# Substitutions in a nanobody against a viral Rep endonuclease domain

The target was the CRESS-DNA virus Rep endonuclease domain of the replication-associated protein from Mungbean yellow mosaic virus.

Target sequence: AINAKNYFLTYPRCPLTKEDVLEQLLALSTPVNKKFIRVCRELHEDGEPHLHVLLQFEGKLQTKNERFFDLVSPTRSTHYHPNIQAAKSASDVKSYMDKDGDVLDHGSF

Starting nanobody, numbered sequentially along the chain: QLQLVESGGGLVQAGGSMRLSCAASRNIASILVGWHRQAPGKQRELVAKIYRGYTAYADSVKGRFTISRDNTKNTVYLQMNSLKVEDTAVYYCAANDYGDDWEYWGQGTQVTVSS

All structures and binding effects described here were computed, and none was measured.

1. The first candidate, D97->E, lengthened a CDR3 acid that only grazed target R67. The calculation disfavored it, and the starting nanobody remained the working design. No reliable pose emerged; since the charge was unchanged, the extra methylene may have altered the loop's conformation in this sequence.

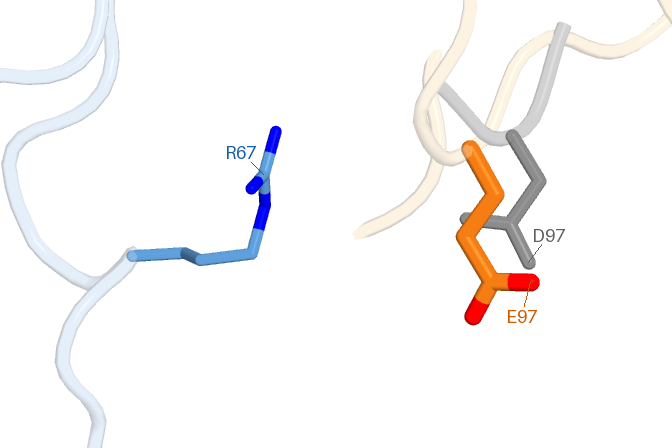
D97->E near target R67, with the old side chain gray, the new one orange and target residues blue. Here and below, any dashes link polar atoms that lie close in one sampled model; the discussion ignores those that don't recur across predictions.

2. S30->D/I31->A changed two CDR1 residues, neither in steady contact with the target. The pair was expected to reduce affinity sharply. The nanobody could not be placed with confidence, so contacts offered no explanation, and neither substitution could be blamed alone.

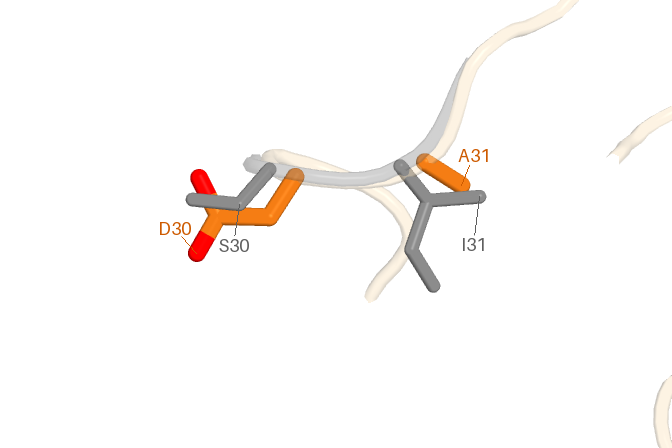
S30->D/I31->A, with no target residue close enough to draw.

3. I31->A/N96->I combined the same CDR1 truncation with replacement of a CDR3 asparagine that lay against target S77 and hydrogen-bonded to its backbone. This was strongly disfavored, and the pose was uncertain. Isoleucine cannot make that side-chain bond, but its effect could not be separated from the alanine's.

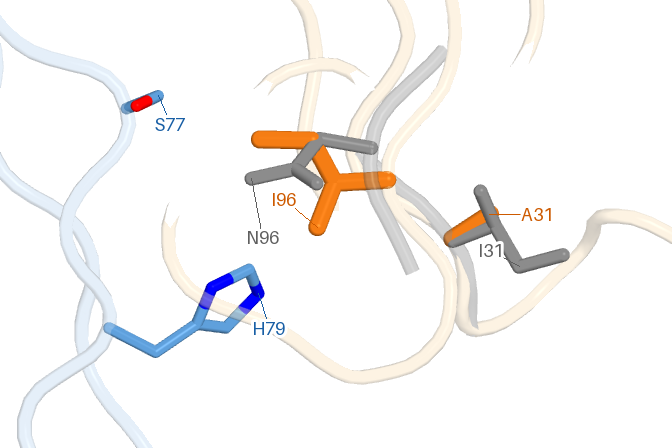
I31->A/N96->I with target S77 and H79.

4. Y51->F/Y98->F removed two hydroxyls. In CDR2, Y51 rested on target V72 and H79; in CDR3, Y98 met target R67, D70 and H79 and hydrogen-bonded to D70. Predicted affinity was about the same, and the pair was not kept. Both rings held their packing partners and F51 added target D70, while the Y98 hydrogen bond and binder K49's contacts with target P74 disappeared. Neither hydroxyl seemed essential.

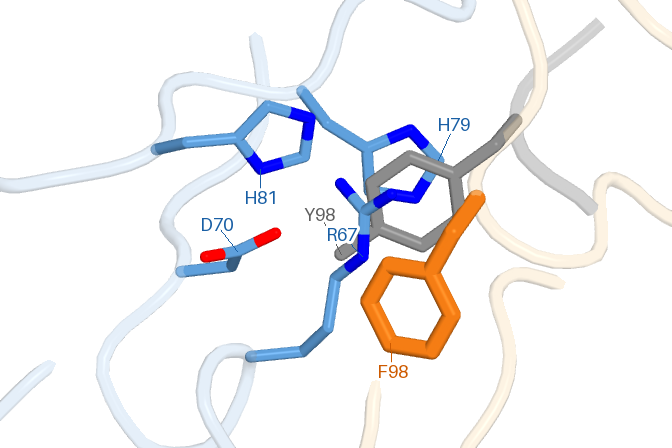
Y98->F among target R67, D70, H79 and H81.

5. T55->Y/N96->H enlarged a CDR2 threonine that brushed target E23 and the asparagine bonded to target S77. The calculation disfavored this heavily and gave no dependable pose. Either ring might have crowded the interface.

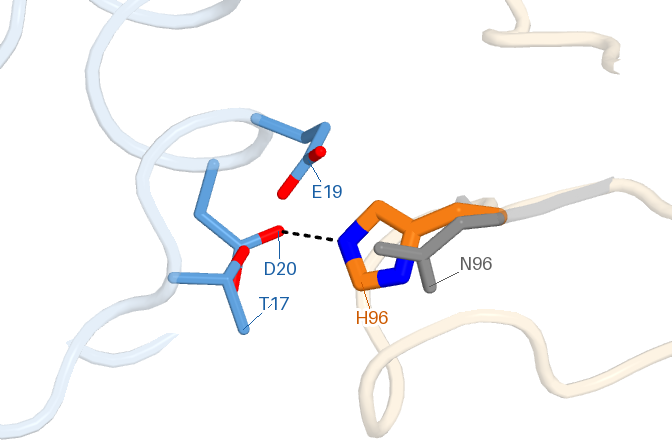
N96->H with target T17, E19 and D20, the old binder laid onto the new pose.

6. In I31->A/L32->D, the CDR1 isoleucine had no steady partner, while the leucine lay against target S77 and H79. Expected to enhance affinity, this candidate became the working design. A31 made no steady contact, and D32 only skimmed target V72, R76, S77 and H79. Binder Y54 and A56 gained packing against target P74, although K49 and Y98 each lost a hydrogen bond. A small acid may have suited this largely polar target loop better than leucine, but the alanine could also have contributed.

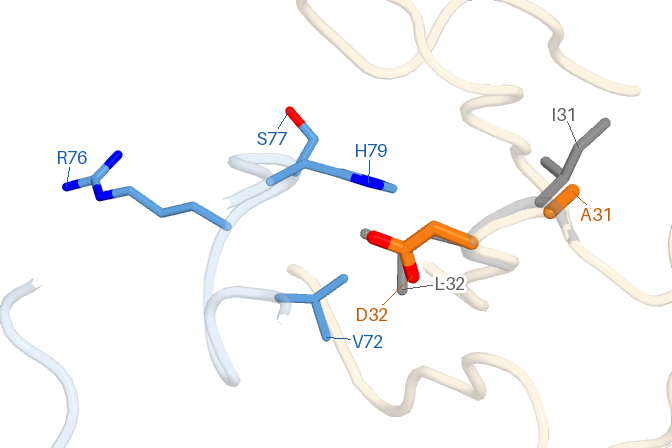
I31->A/L32->D with target V72, R76, S77 and H79.

7. D101->Y replaced a CDR3 aspartate whose side chain hydrogen-bonded to target S77. It was slightly favored and was carried forward. Y101 bonded to S77 through its own backbone, binder G99 and D100 gained hydrogen bonds to target H79, and D100 settled against target T78. The small benefit probably came from repositioning CDR3, as the ring itself had no evident partner.

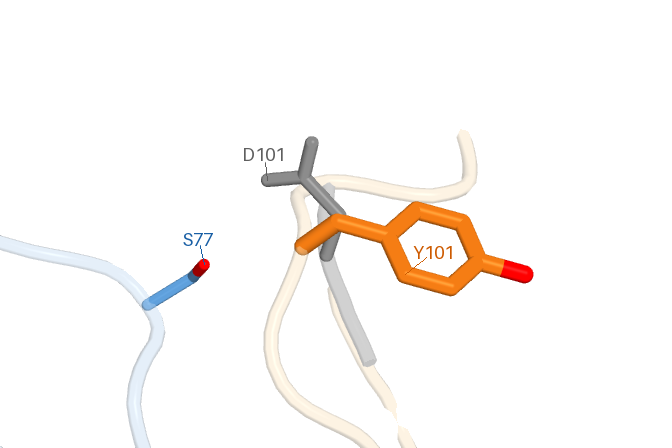
D101->Y beside target S77.

8. N96->I, now on its own, removed the amide that bonded to the backbone of target S77. The calculation was indifferent, so asparagine stayed. I96 packed against S77, and binder Y98 shifted from target R67 toward V72, S77 and T78. The new contacts may have roughly repaid those lost.

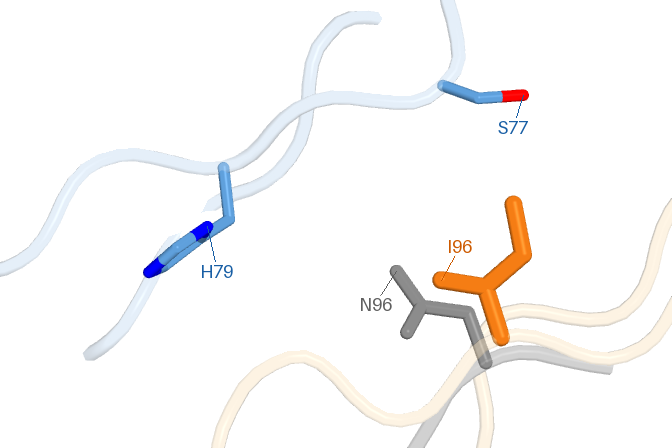
N96->I beside target S77 and H79.

9. N96->I/Y101->D changed two residues that hydrogen-bonded to target S77, restoring the original acid at the second. Affinity was expected to stay about level, and the working design stood. I96 touched target S77 and H79, D101 bonded to S77, and binder D32 bonded to H79. Contacts lost by binder Y98, G99 and D100 perhaps offset these gains.

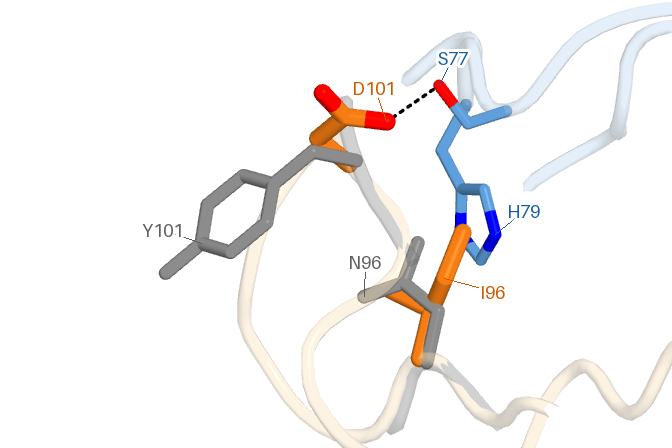
N96->I/Y101->D with target S77 and H79.

10. W102->Y put a smaller aromatic where the CDR3 tryptophan leaned on target S77. It was neither favored nor disfavored, and was not adopted. Tyrosine reached the same serine, suggesting that this contact did not need the full indole.

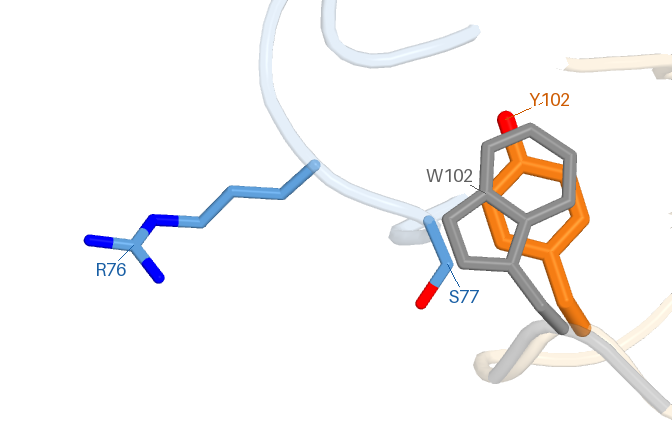
W102->Y near target R76 and S77.

11. R52->V/Y98->E altered two loops. In CDR2, R52 lay against target L28 and hydrogen-bonded to the backbone of target F68, while Y98 rested on target R67. A large reduction in affinity was predicted, with no trustworthy pose. Valine has neither arginine's reach nor its side-chain donors, a plausible cause, though the glutamate may have shared responsibility.

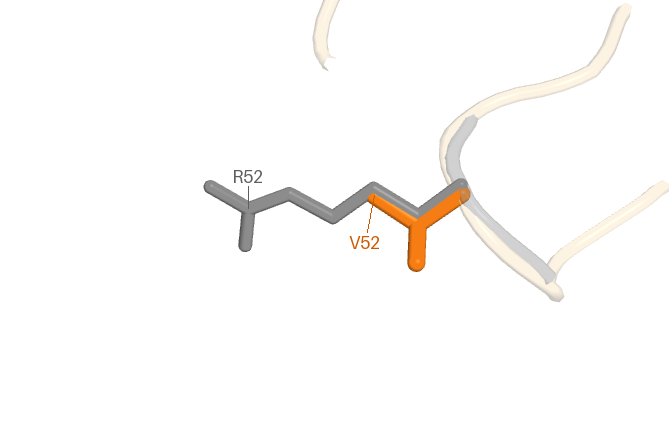
R52->V, the old binder laid onto the new pose, with no target residue close enough to draw.

12. D32->L/R52->V restored leucine where aspartate touched target H79, and again removed the arginine spanning target L28 and F68. The calculation strongly disfavored the pair and could not settle on a pose. Two poor results sharing V52 suggested that the arginine mattered, without isolating it.

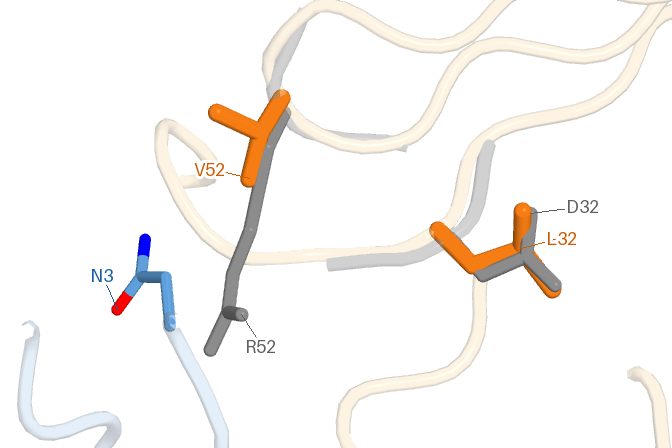
D32->L/R52->V with target N3, the old binder laid onto the new pose.

13. Y98->G/Y101->T stripped two rings from CDR3, where Y98 contacted target R67 and the Y101 backbone bonded to target S77. Expected affinity hardly moved, and both tyrosines were retained. G98 and T101 only brushed those partners. Binder D32 traded packing for a hydrogen bond to target H79, while G99 lost its bond to H79 and D100 its packing against target T78. Apparently neither ring was indispensable.

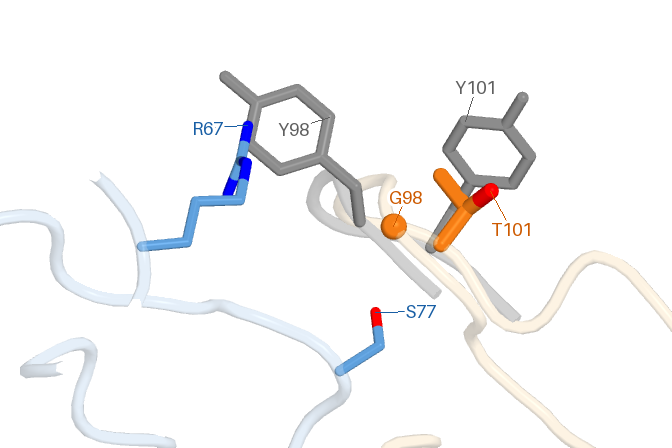
Y98->G/Y101->T with target R67 and S77.

14. Y98->M exchanged the ring lying against target R67 for a flexible thioether. This candidate was disfavored. Methionine scarcely reached R67, and binder D32, G99 and D100 lost contacts with target H79 and T78. The glycine candidate had tolerated the same losses, albeit with an added D32 hydrogen bond, so removal of the ring could not by itself explain the result.

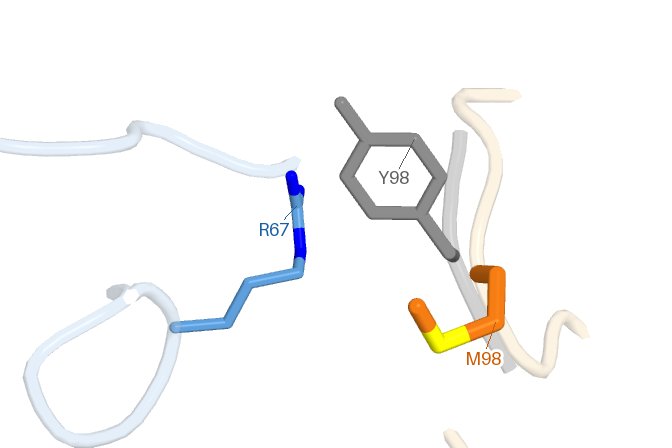
Y98->M beside target R67.

15. N96->I/D97->E changed neighbors, the asparagine bonded to the backbone of target S77 and an aspartate now grazing target H79. The calculation favored the pair, which became the working design. I96 packed against both S77 and H79, and binder D32 gained a hydrogen bond to H79 while keeping its packing, although G99 and Y101 lost backbone bonds. E97 had no steady partner. Isoleucine alone had been neutral, and glutamate had been disfavored in the starting nanobody, so the benefit seemed to depend on context, perhaps through loop shape.

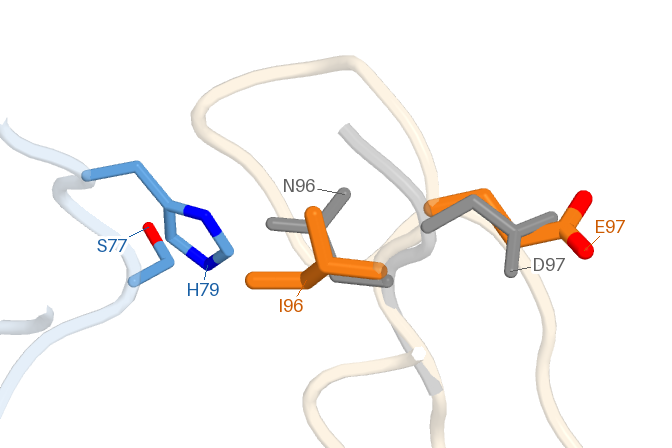
N96->I/D97->E with target S77 and H79.

16. I96->V trimmed one carbon from the side chain resting on target S77 and H79. It was expected to reduce affinity, and isoleucine stayed. Valine kept both partners and binder Y51 gained H79, but binder D100 came away from target T78. The cost may therefore have lain in how the rest of CDR3 sat.

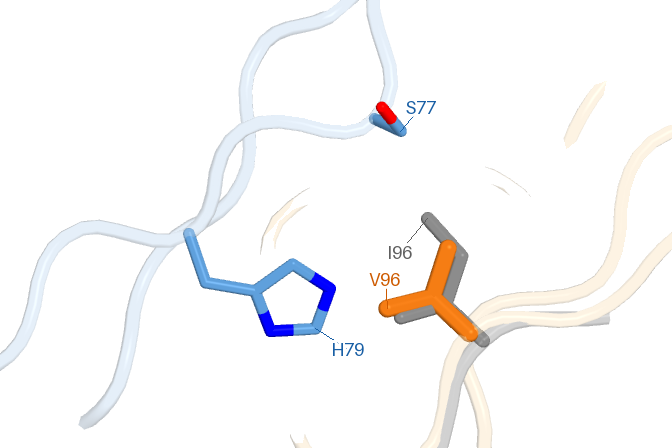
I96->V beside target S77 and H79.

17. Y51->F/I96->T took the hydroxyl from the ring on target V72 and put a polar residue at the contact with target S77 and H79. The calculation showed no real preference, leaving the working design unchanged. F51 held V72, whereas T96 made only glancing contact. Binder D100 and Y101 gained backbone bonds to target S77, possibly compensating for D100's lost contacts with target T78 and H79.

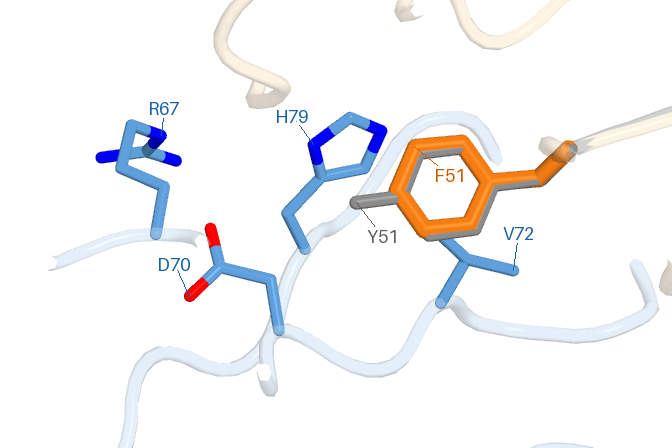
Y51->F among target R67, D70, V72 and H79.

18. D32->L/I96->T replaced the aspartate that touched and hydrogen-bonded to target H79, along with the isoleucine against target S77 and H79. Affinity was expected to fall steeply, and no convincing pose was found. Because T96 had been tolerated alongside F51, the likelier cause was leucine, whose side chain cannot hydrogen-bond to the histidine.

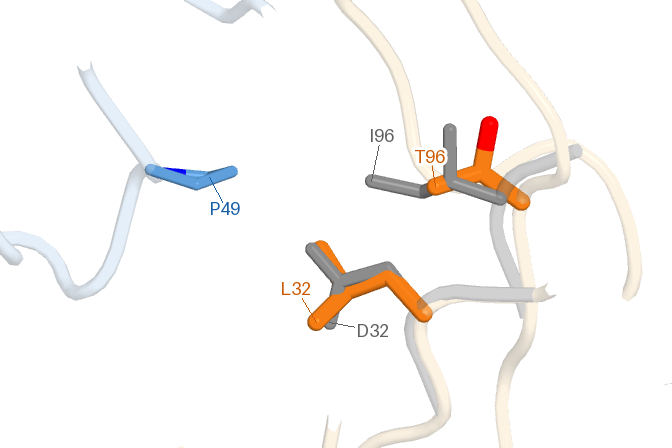
D32->L/I96->T with target P49, the old binder laid onto the new pose.

19. Y51->S replaced the CDR2 ring on target V72 with a small polar side chain. It was strongly disfavored by the calculation. Serine still reached V72 and some contacts formed elsewhere, but binder D32 and D100 lost their packing against target H79 and T78, respectively. Since phenylalanine had twice been tolerated here, aromatic bulk probably supported this part of the interface.

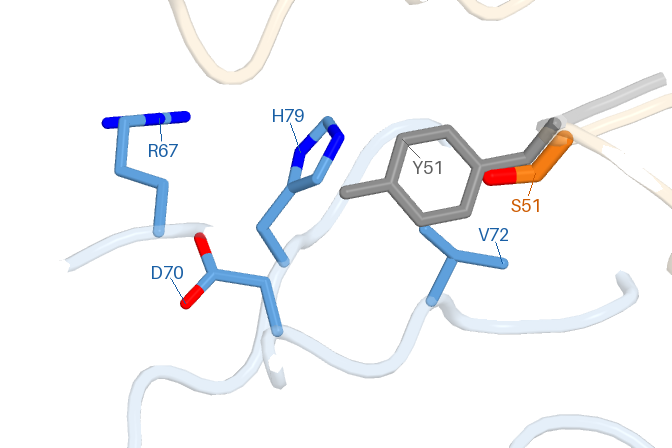
Y51->S among target R67, D70, V72 and H79.

The best design overall was candidate 15, carrying I31->A/L32->D/N96->I/D97->E/D101->Y. The calculation favored it greatly over the start, with moderate confidence in the interface.

Final sequence: QLQLVESGGGLVQAGGSMRLSCAASRNIASADVGWHRQAPGKQRELVAKIYRGYTAYADSVKGRFTISRDNTKNTVYLQMNSLKVEDTAVYYCAAIEYGDYWEYWGQGTQVTVSS

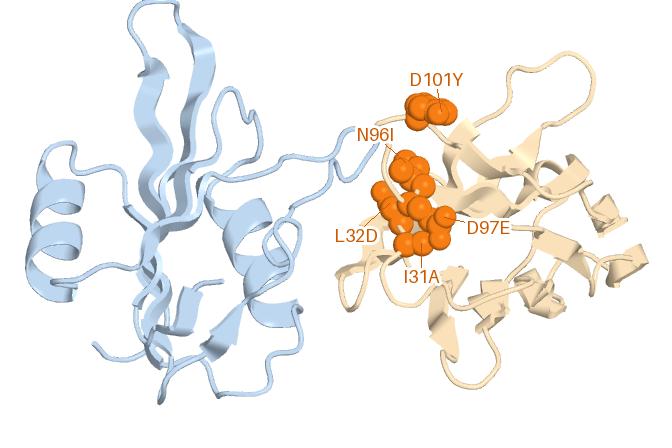
The final complex, with the target pale blue, the binder pale orange and side chains that differ from the start as orange spheres.

The predictions favored a binder that engaged the target loop from R67 to H79. Around target S77 and H79, they preferred a small hydrogen-bond acceptor, aspartate, at binder position 32 (introduced with A31), and a branched hydrophobe, isoleucine, at 96 when paired with E97. Binder D100 contacted target S77 through H79, and Y101 helped slightly. Binder position 51 appeared to need an aromatic ring against target V72, and position 52 probably a long donor such as arginine to reach target L28 and the F68 backbone. Binder K49 bonded to the backbone of target S73 and R76, and Y54 covered target E23, Q24 and V72, though neither was varied. Tryptophan and tyrosine served about equally at binder position 102.

The predictions argued against serine at binder position 51, valine at 96 and methionine at 98. On the evidence of paired substitutions only, they also argued against valine at 52, a return to leucine at 32, and the combinations S30->D/I31->A and T55->Y/N96->H.